Student: The target is a hotdog fold thioesterase from Gammaproteobacteria: MTDTIPAGFAPIDFNMPFMDLIGPVYHLQGAEILHLAIRVEKRHCNSLGTVHGGLLATLADIASVRALVQKVDNGKRAFSLNLNLDYIGTAHEGAWLEAHVQLRKESGSIGFTTCEIREGERLVMIANGTFKFVVPRNT

The starting design is a 65-residue minibinder: KIPDSDVDDEDIEELKWHYNRRVDSAERLADDPGAGAAAAQASYRRFLEANFEPAVVARFYASLQ

Folding the sequences together gives this model.
């Protein structure tokens, strides 16, 4: 049983009830690009014991948008405009899944990301995202 | 909607990368490749029109030459 949390990871609070239902979600402390992870539990799985595709999509989306917002670090929010998902592999109860985000381009209004969800070296999902930054006009 | 002044040429290239990837995938996977490509193209046009001002959409399609 691999229930231990890998060194360097700590729980992260999104202050978001939806993520509380899915969590706990962890982040790698000190990472240059926000690096999220989750331990797959039975409640994340379908009746066949494989992680639900919707859970993978949720992890990819939150990891991508939060990494993008953290990089820009200007107090703005970002909204998902498009997320393209390739379901590559499966994962089962007990899996430690890590979301690796590449920030392809960020500008004042648009961000583009690629997120790979992996179990160790094994690729589980590729998610390519397009995001809009909300620019406060009047405060 | 995102205005043309907020969209540089590299943003257009990223949007084209996403477009081509989706169209190519739909063409490969569909029982009717032409219908698959057409559906993906129409879906991406709706996405662009929903989120970008018309000048951006026009610039995007001009760049697909």
């Amino acid at each position: 049983m691999t229930d231990t949390i890998p060194a360097g990871f700590a729980p992260i609070d999104f202050n978001m009830p939806f993520m509380d239902l899915i969590g706990p979600v962890y982040h790698l402390q000190g990472a240059e690009i926000l690096h999220l992870a989750i331990r797959v539990e039975k409640r994340h799985c379908n009746s066949l014991g494989t992680v639900h595709g919707g859970l993978l999509a949720t992890l990819a989306d939150i990891a991508s948008v939060r990494a993008l917002v953290q990089k820009v670090d200007n107090g703005k929010r970002a909204f998902s405009l498009n997320l393209n998902l390739d379901y590559i592999g499966t994962a089962h109860e007990g899996a430690w899944l890590e979301a690796h985000v590449q920030l392809r381009k960020e500008s004042g209004s648009i961000g583009f990301t690629t997120c790979e969800i992996r179990e160790g070296e094994r690729l589980v999902m590729i998610a390519n995202g397009t995001f809009k930054f909300v620019v406060p006009r009047n405060t | 909607k995102i205005p043309d002044s907020d969209v540089d040429d590299e943003d257009i290239e990223e949007l084209k990368w996403h477009y081509n990837r989706r169209v190519d995938s739909a063409e490969r996977l569909a029982d009717d490749p032409g219908a698959g490509a057409a559906a993906a193209q129409a879906s991406y046009r709706r996405f662009l029109e929903a989120n970008f001002e018309p000048a951006v959409v026009a610039r995007f399609y001009a760049s697909l030459q």

How does it sit?

Tutor: Mostly against the target's strands. On the binder's first helix, Asp11, Glu14, Leu15 and His18 surround target Phe112. Binder Asp8, Asp11 and Glu14 pair with target Lys105 or Arg104, and binder Arg21 with target Asp86. From the second helix, Phe47 and Asn51 meet target Leu81. All structures and binding effects here are computed, not measured.

Student: Is Asp6Leu expected to enhance or reduce the binder's affinity?

Tutor: Neither, by prediction. This loop residue gives up its hydrogen bond to target Ser109, while binder His18 gains one to target Thr130, perhaps compensating. The start remains the running best.

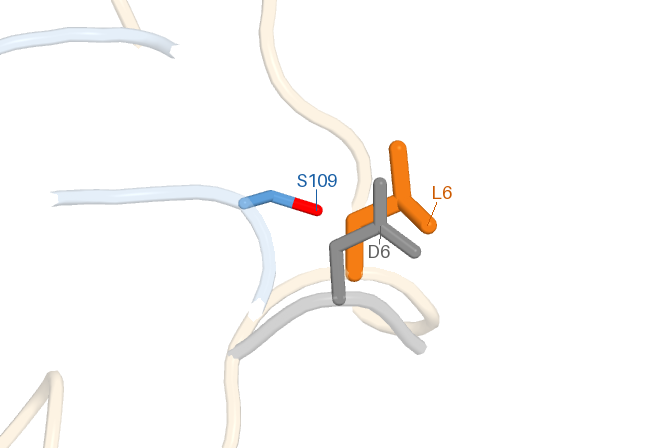
Asp6Leu beside target Ser109, with the old side chain gray, the new one orange and the target blue. Throughout, dashed lines are the polar contacts of just the one model drawn; the text goes by what most predictions agree on, which may be fewer bonds.

Student: Do Ile2Leu and Leu15Arg push affinity up or down?

Tutor: Far down, as modelled. Binder Ile2 lay against target Ile110 and Lys132, and Leu15 against target Phe112. No reliable pose emerges, but burying arginine's charge by that ring may be costly.

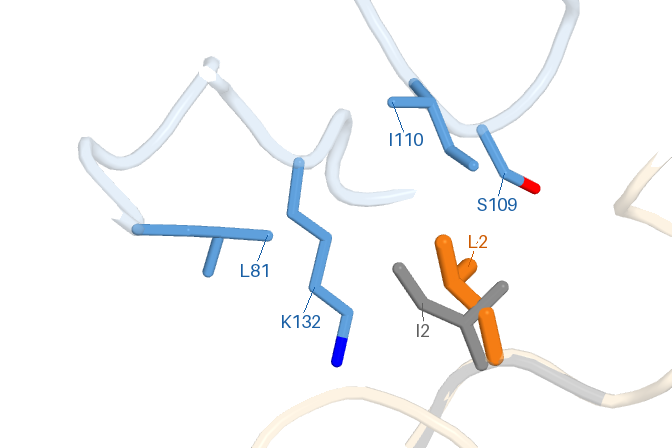
Ile2Leu, overlaid on the earlier pose, near target Ile110 and Lys132.

Student: Can a design with Asp6Ile, Asp8Pro and Leu15Arg out-bind the running best?

Tutor: No, it is predicted to fall far short. It removes the aspartates that engaged target Ser109 and Lys105, and its placement is uncertain. Arg15 is again a suspect, though never isolated.

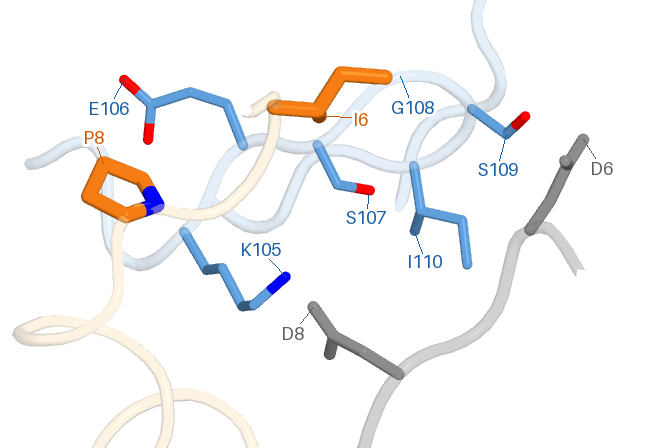
Asp6Ile and Asp8Pro, overlaid on the earlier pose, near target Lys105 and Ser109.

Student: Should Ile2Glu, Asp8Arg and Asn51Ile enhance or reduce affinity?

Tutor: They are expected to reduce it. The new contacts are unclear, but binder Arg8 might repel target Lys105, which the aspartate attracted.

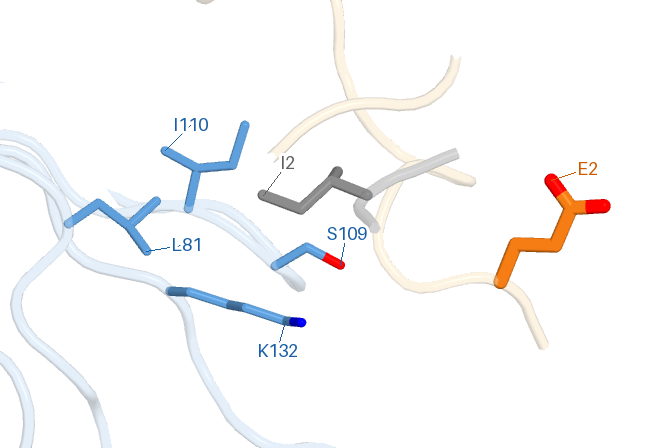
Ile2Glu, overlaid on the earlier pose, near target Ile110 and Lys132.

Student: Which way do Glu14Tyr, Arg21Thr and Phe47Val move affinity?

Tutor: Sharply down, in the prediction. The charges that paired with target Arg104 and Asp86 go, along with the ring on target Leu81 and Asn82. There is no dependable pose, and any of these losses could matter.

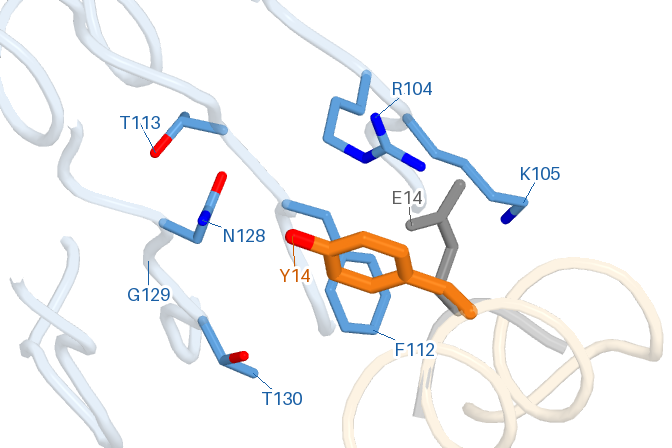
Glu14Tyr, overlaid on the earlier pose, near target Arg104, Lys105 and Phe112.

Student: Can Leu15Phe with Asn51Thr beat the running best?

Tutor: Yes, by a wide predicted margin, and both carry forward. Binder Phe15 still meets target Phe112, and Thr51 still meets target Leu81. Binder Asp6 now bonds to target Ser109 through backbone and gains a salt bridge to target Lys132. Pairing aromatic rings may help, but neither change can claim the credit alone.

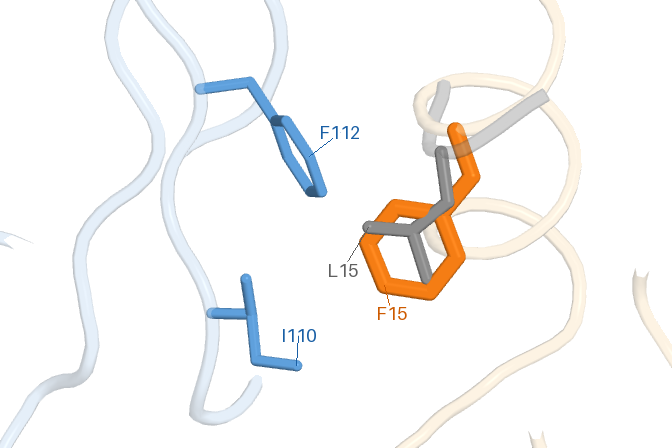
Leu15Phe beside target Ile110 and Phe112.

Student: Are His18Tyr and Arg22Leu expected to strengthen or weaken binding?

Tutor: The expectation is much weaker binding, with no trustworthy pose. Binder His18 rested on target Phe112 and Asn128, where tyrosine may be too bulky, and leucine cannot replace Arg22's hydrogen bond to target Asn82.

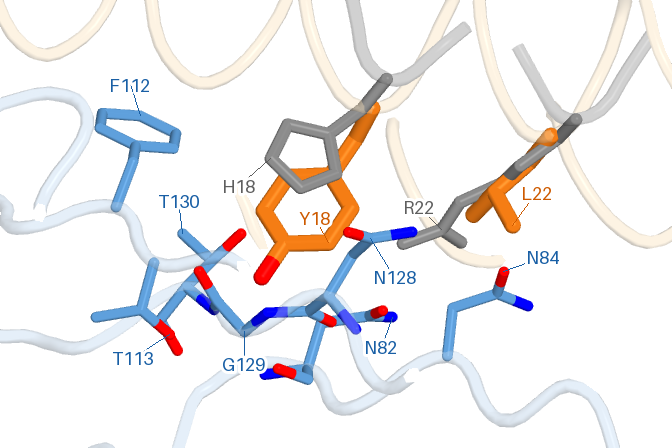
His18Tyr and Arg22Leu, overlaid on the earlier pose, near target Asn82, Phe112 and Asn128.

Student: Does Phe15Met send affinity up or down?

Tutor: Down, as computed. Methionine still reaches target Phe112, though binder Asp6 loses its backbone hydrogen bond to target Ser109. This lone change suggests that a flat ring suits position 15 better than a flexible chain.

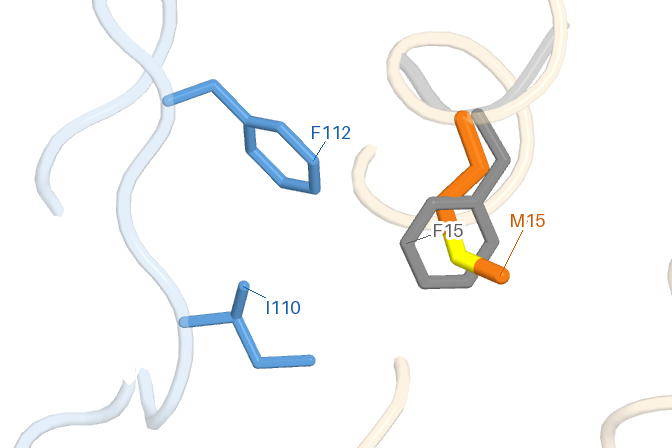
Phe15Met beside target Ile110 and Phe112.

Student: Can Glu10Leu, Phe15Leu and Arg22Ala together out-bind the running best?

Tutor: No, predicted binding falls short. The leucines keep contact with target Lys105 and Phe112, but alanine loses the hydrogen bond to target Asn82 and only grazes Asn84. That loss, the missing ring or the missing charge could each contribute.

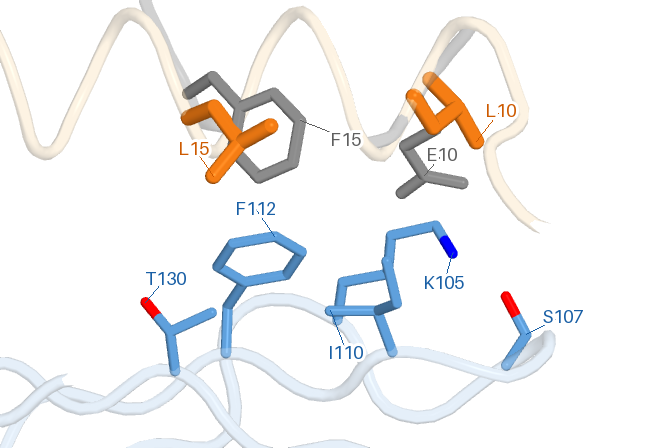
Phe15Leu and Glu10Leu near target Lys105 and Phe112.

Student: Is Arg21Lys likely to enhance or reduce affinity?

Tutor: It is expected to do neither, so arginine stays. Lysine preserves the salt bridge to target Asp86 and adds contact with Asn128, so either positive side chain seems to serve.

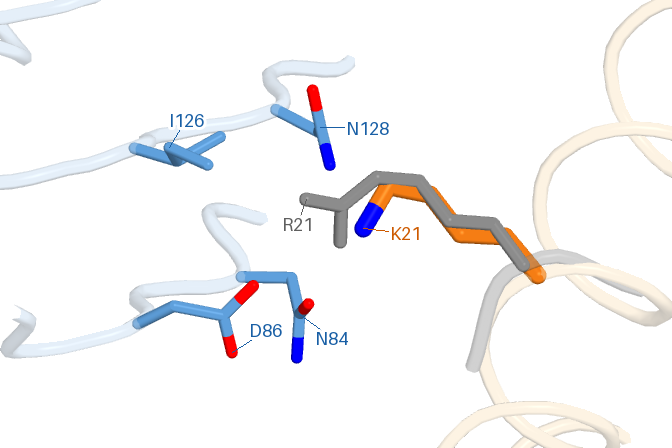
Arg21Lys beside target Asp86 and Asn128.

Student: Where do Glu10Leu, Asp11Thr and Arg21Ser take affinity?

Tutor: Far down, by prediction. Binder Leu10 still touches target Lys105, but Thr11 offers that lysine a hydrogen bond in place of a salt bridge. Binder Ser21 loses target Asp86, and binder Phe52 leaves target Ile110. Giving up both charge pairs plausibly hurts.

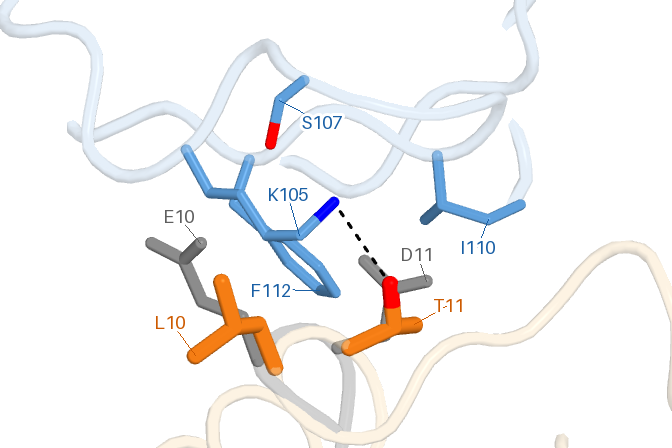
Asp11Thr and Glu10Leu near target Lys105, Ile110 and Phe112.

Student: Can a design with Asp6Glu, His18Ile and Phe52Tyr bind more tightly?

Tutor: No, it is modelled as weaker. Binder Glu6 keeps the salt bridge to target Lys132 but not the backbone bond to Ser109. Binder Ile18 keeps target Phe112 but loses Asn128, while binder Tyr52 stays on target Ile110. Either lost contact might be responsible.

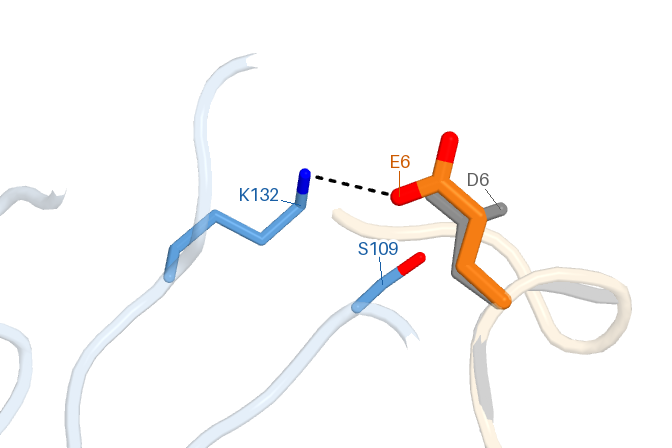
Asp6Glu beside target Ser109 and Lys132.

Student: Should Phe47Gln enhance or reduce affinity?

Tutor: It is expected to reduce it greatly. The binder no longer settles into a clear pose. Its ring lay on target Leu81 and Asn82, and polar glutamine probably cannot replace that hydrophobic support.

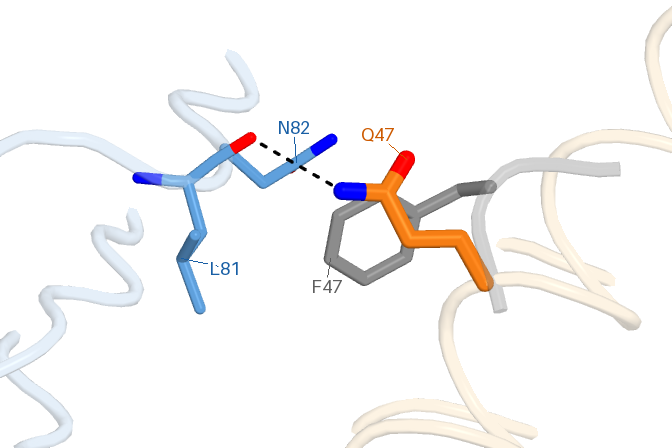
Phe47Gln beside target Leu81 and Asn82.

Student: Does His18Gln push affinity up or down?

Tutor: Up, as predicted, making this the running best. Histidine rested on target Phe112 and Asn128, whereas glutamine only brushes those two, Gly129 and Thr130. Binder Asp6 adds packing against target Lys132, but the contacts don't clearly explain the gain.

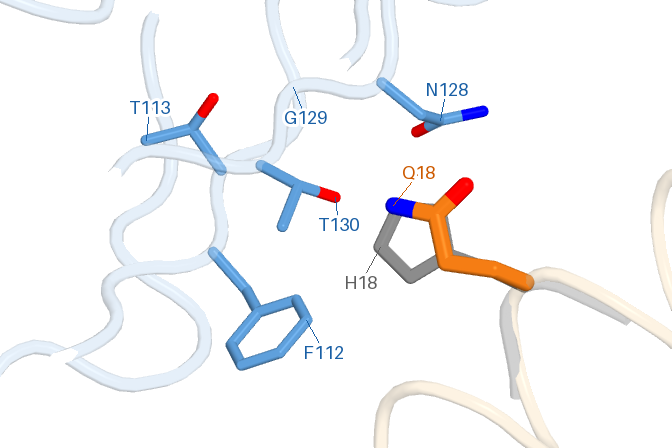
His18Gln near target Phe112, Asn128 and Thr130.

Student: Can adding Ile2Val, Arg21Phe and Arg22Gln give tighter binding?

Tutor: Yes, by prediction, and all three are kept. Binder Phe21 trades the salt bridge with target Asp86 for packing on Ile126 and Asn128, while binder Ser25 hydrogen-bonds to that aspartate. Binder Gln18 now meets target Phe112 and bonds to Thr130. Valine lets go of target Leu81, and binder Gln22 of target Asn82. The new contacts may outweigh these losses, though no change is isolated.

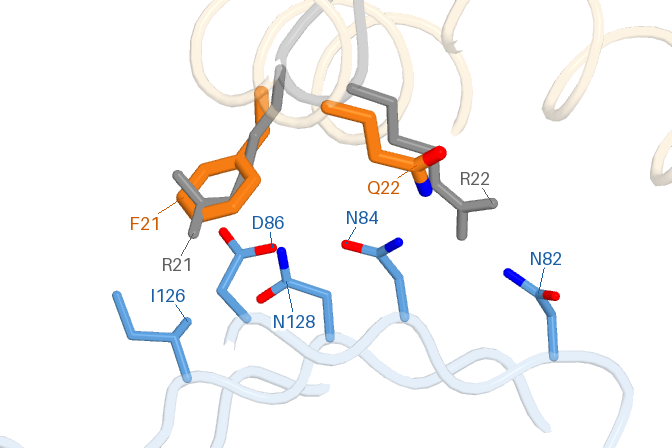
Arg21Phe and Arg22Gln near target Asn84, Asp86, Ile126 and Asn128.

Student: Are Asp8Asn, Glu10Phe and Asp11Val expected to enhance or reduce affinity?

Tutor: A large reduction is expected. Both salt bridges to target Lys105 vanish, and binder Phe10 hardly reaches it. Asparagine bonds to target Ser107 and valine keeps target Ile110 and Phe112, apparently too little to replace the charges.

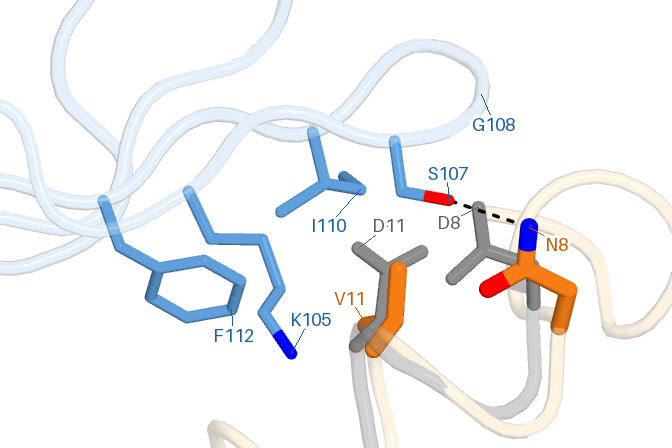
Asp11Val and Asp8Asn near target Lys105, Ser107 and Phe112.

Student: Which design is best overall?

Tutor: The one carrying Ile2Val, Leu15Phe, His18Gln, Arg21Phe, Arg22Gln and Asn51Thr, with a confidently modelled interface and far better predicted binding than the start: KVPDSDVDDEDIEEFKWQYNFQVDSAERLADDPGAGAAAAQASYRRFLEATFEPAVVARFYASLQ

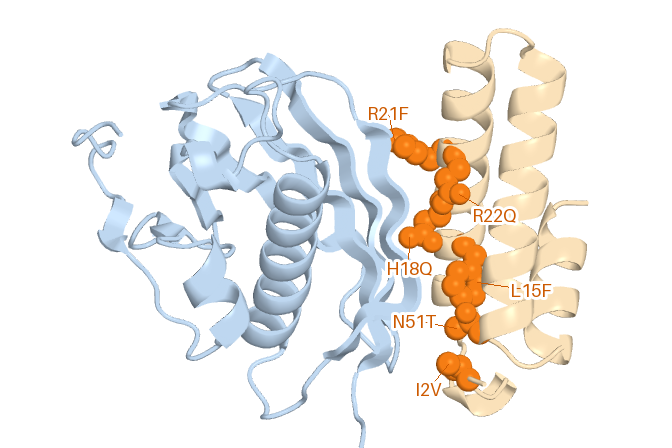
The final complex, target pale blue and binder pale orange, with side chains that differ from the start as orange spheres.

Student: What does this target want from a binder?

Tutor: The predictions favor aromatic rings against its strands: binder Phe15 on target Phe112, Phe47 on target Leu81 and, less certainly, Phe21 on target Ile126. They favor glutamine over histidine at binder position 18, near target Thr130. They also favor keeping acids at binder positions 8, 11 and 14, facing target Lys105 and Arg104, though that evidence comes from combined changes. They disfavor stripping those acids, replacing the ring at 47, or putting methionine, and probably arginine, at 15.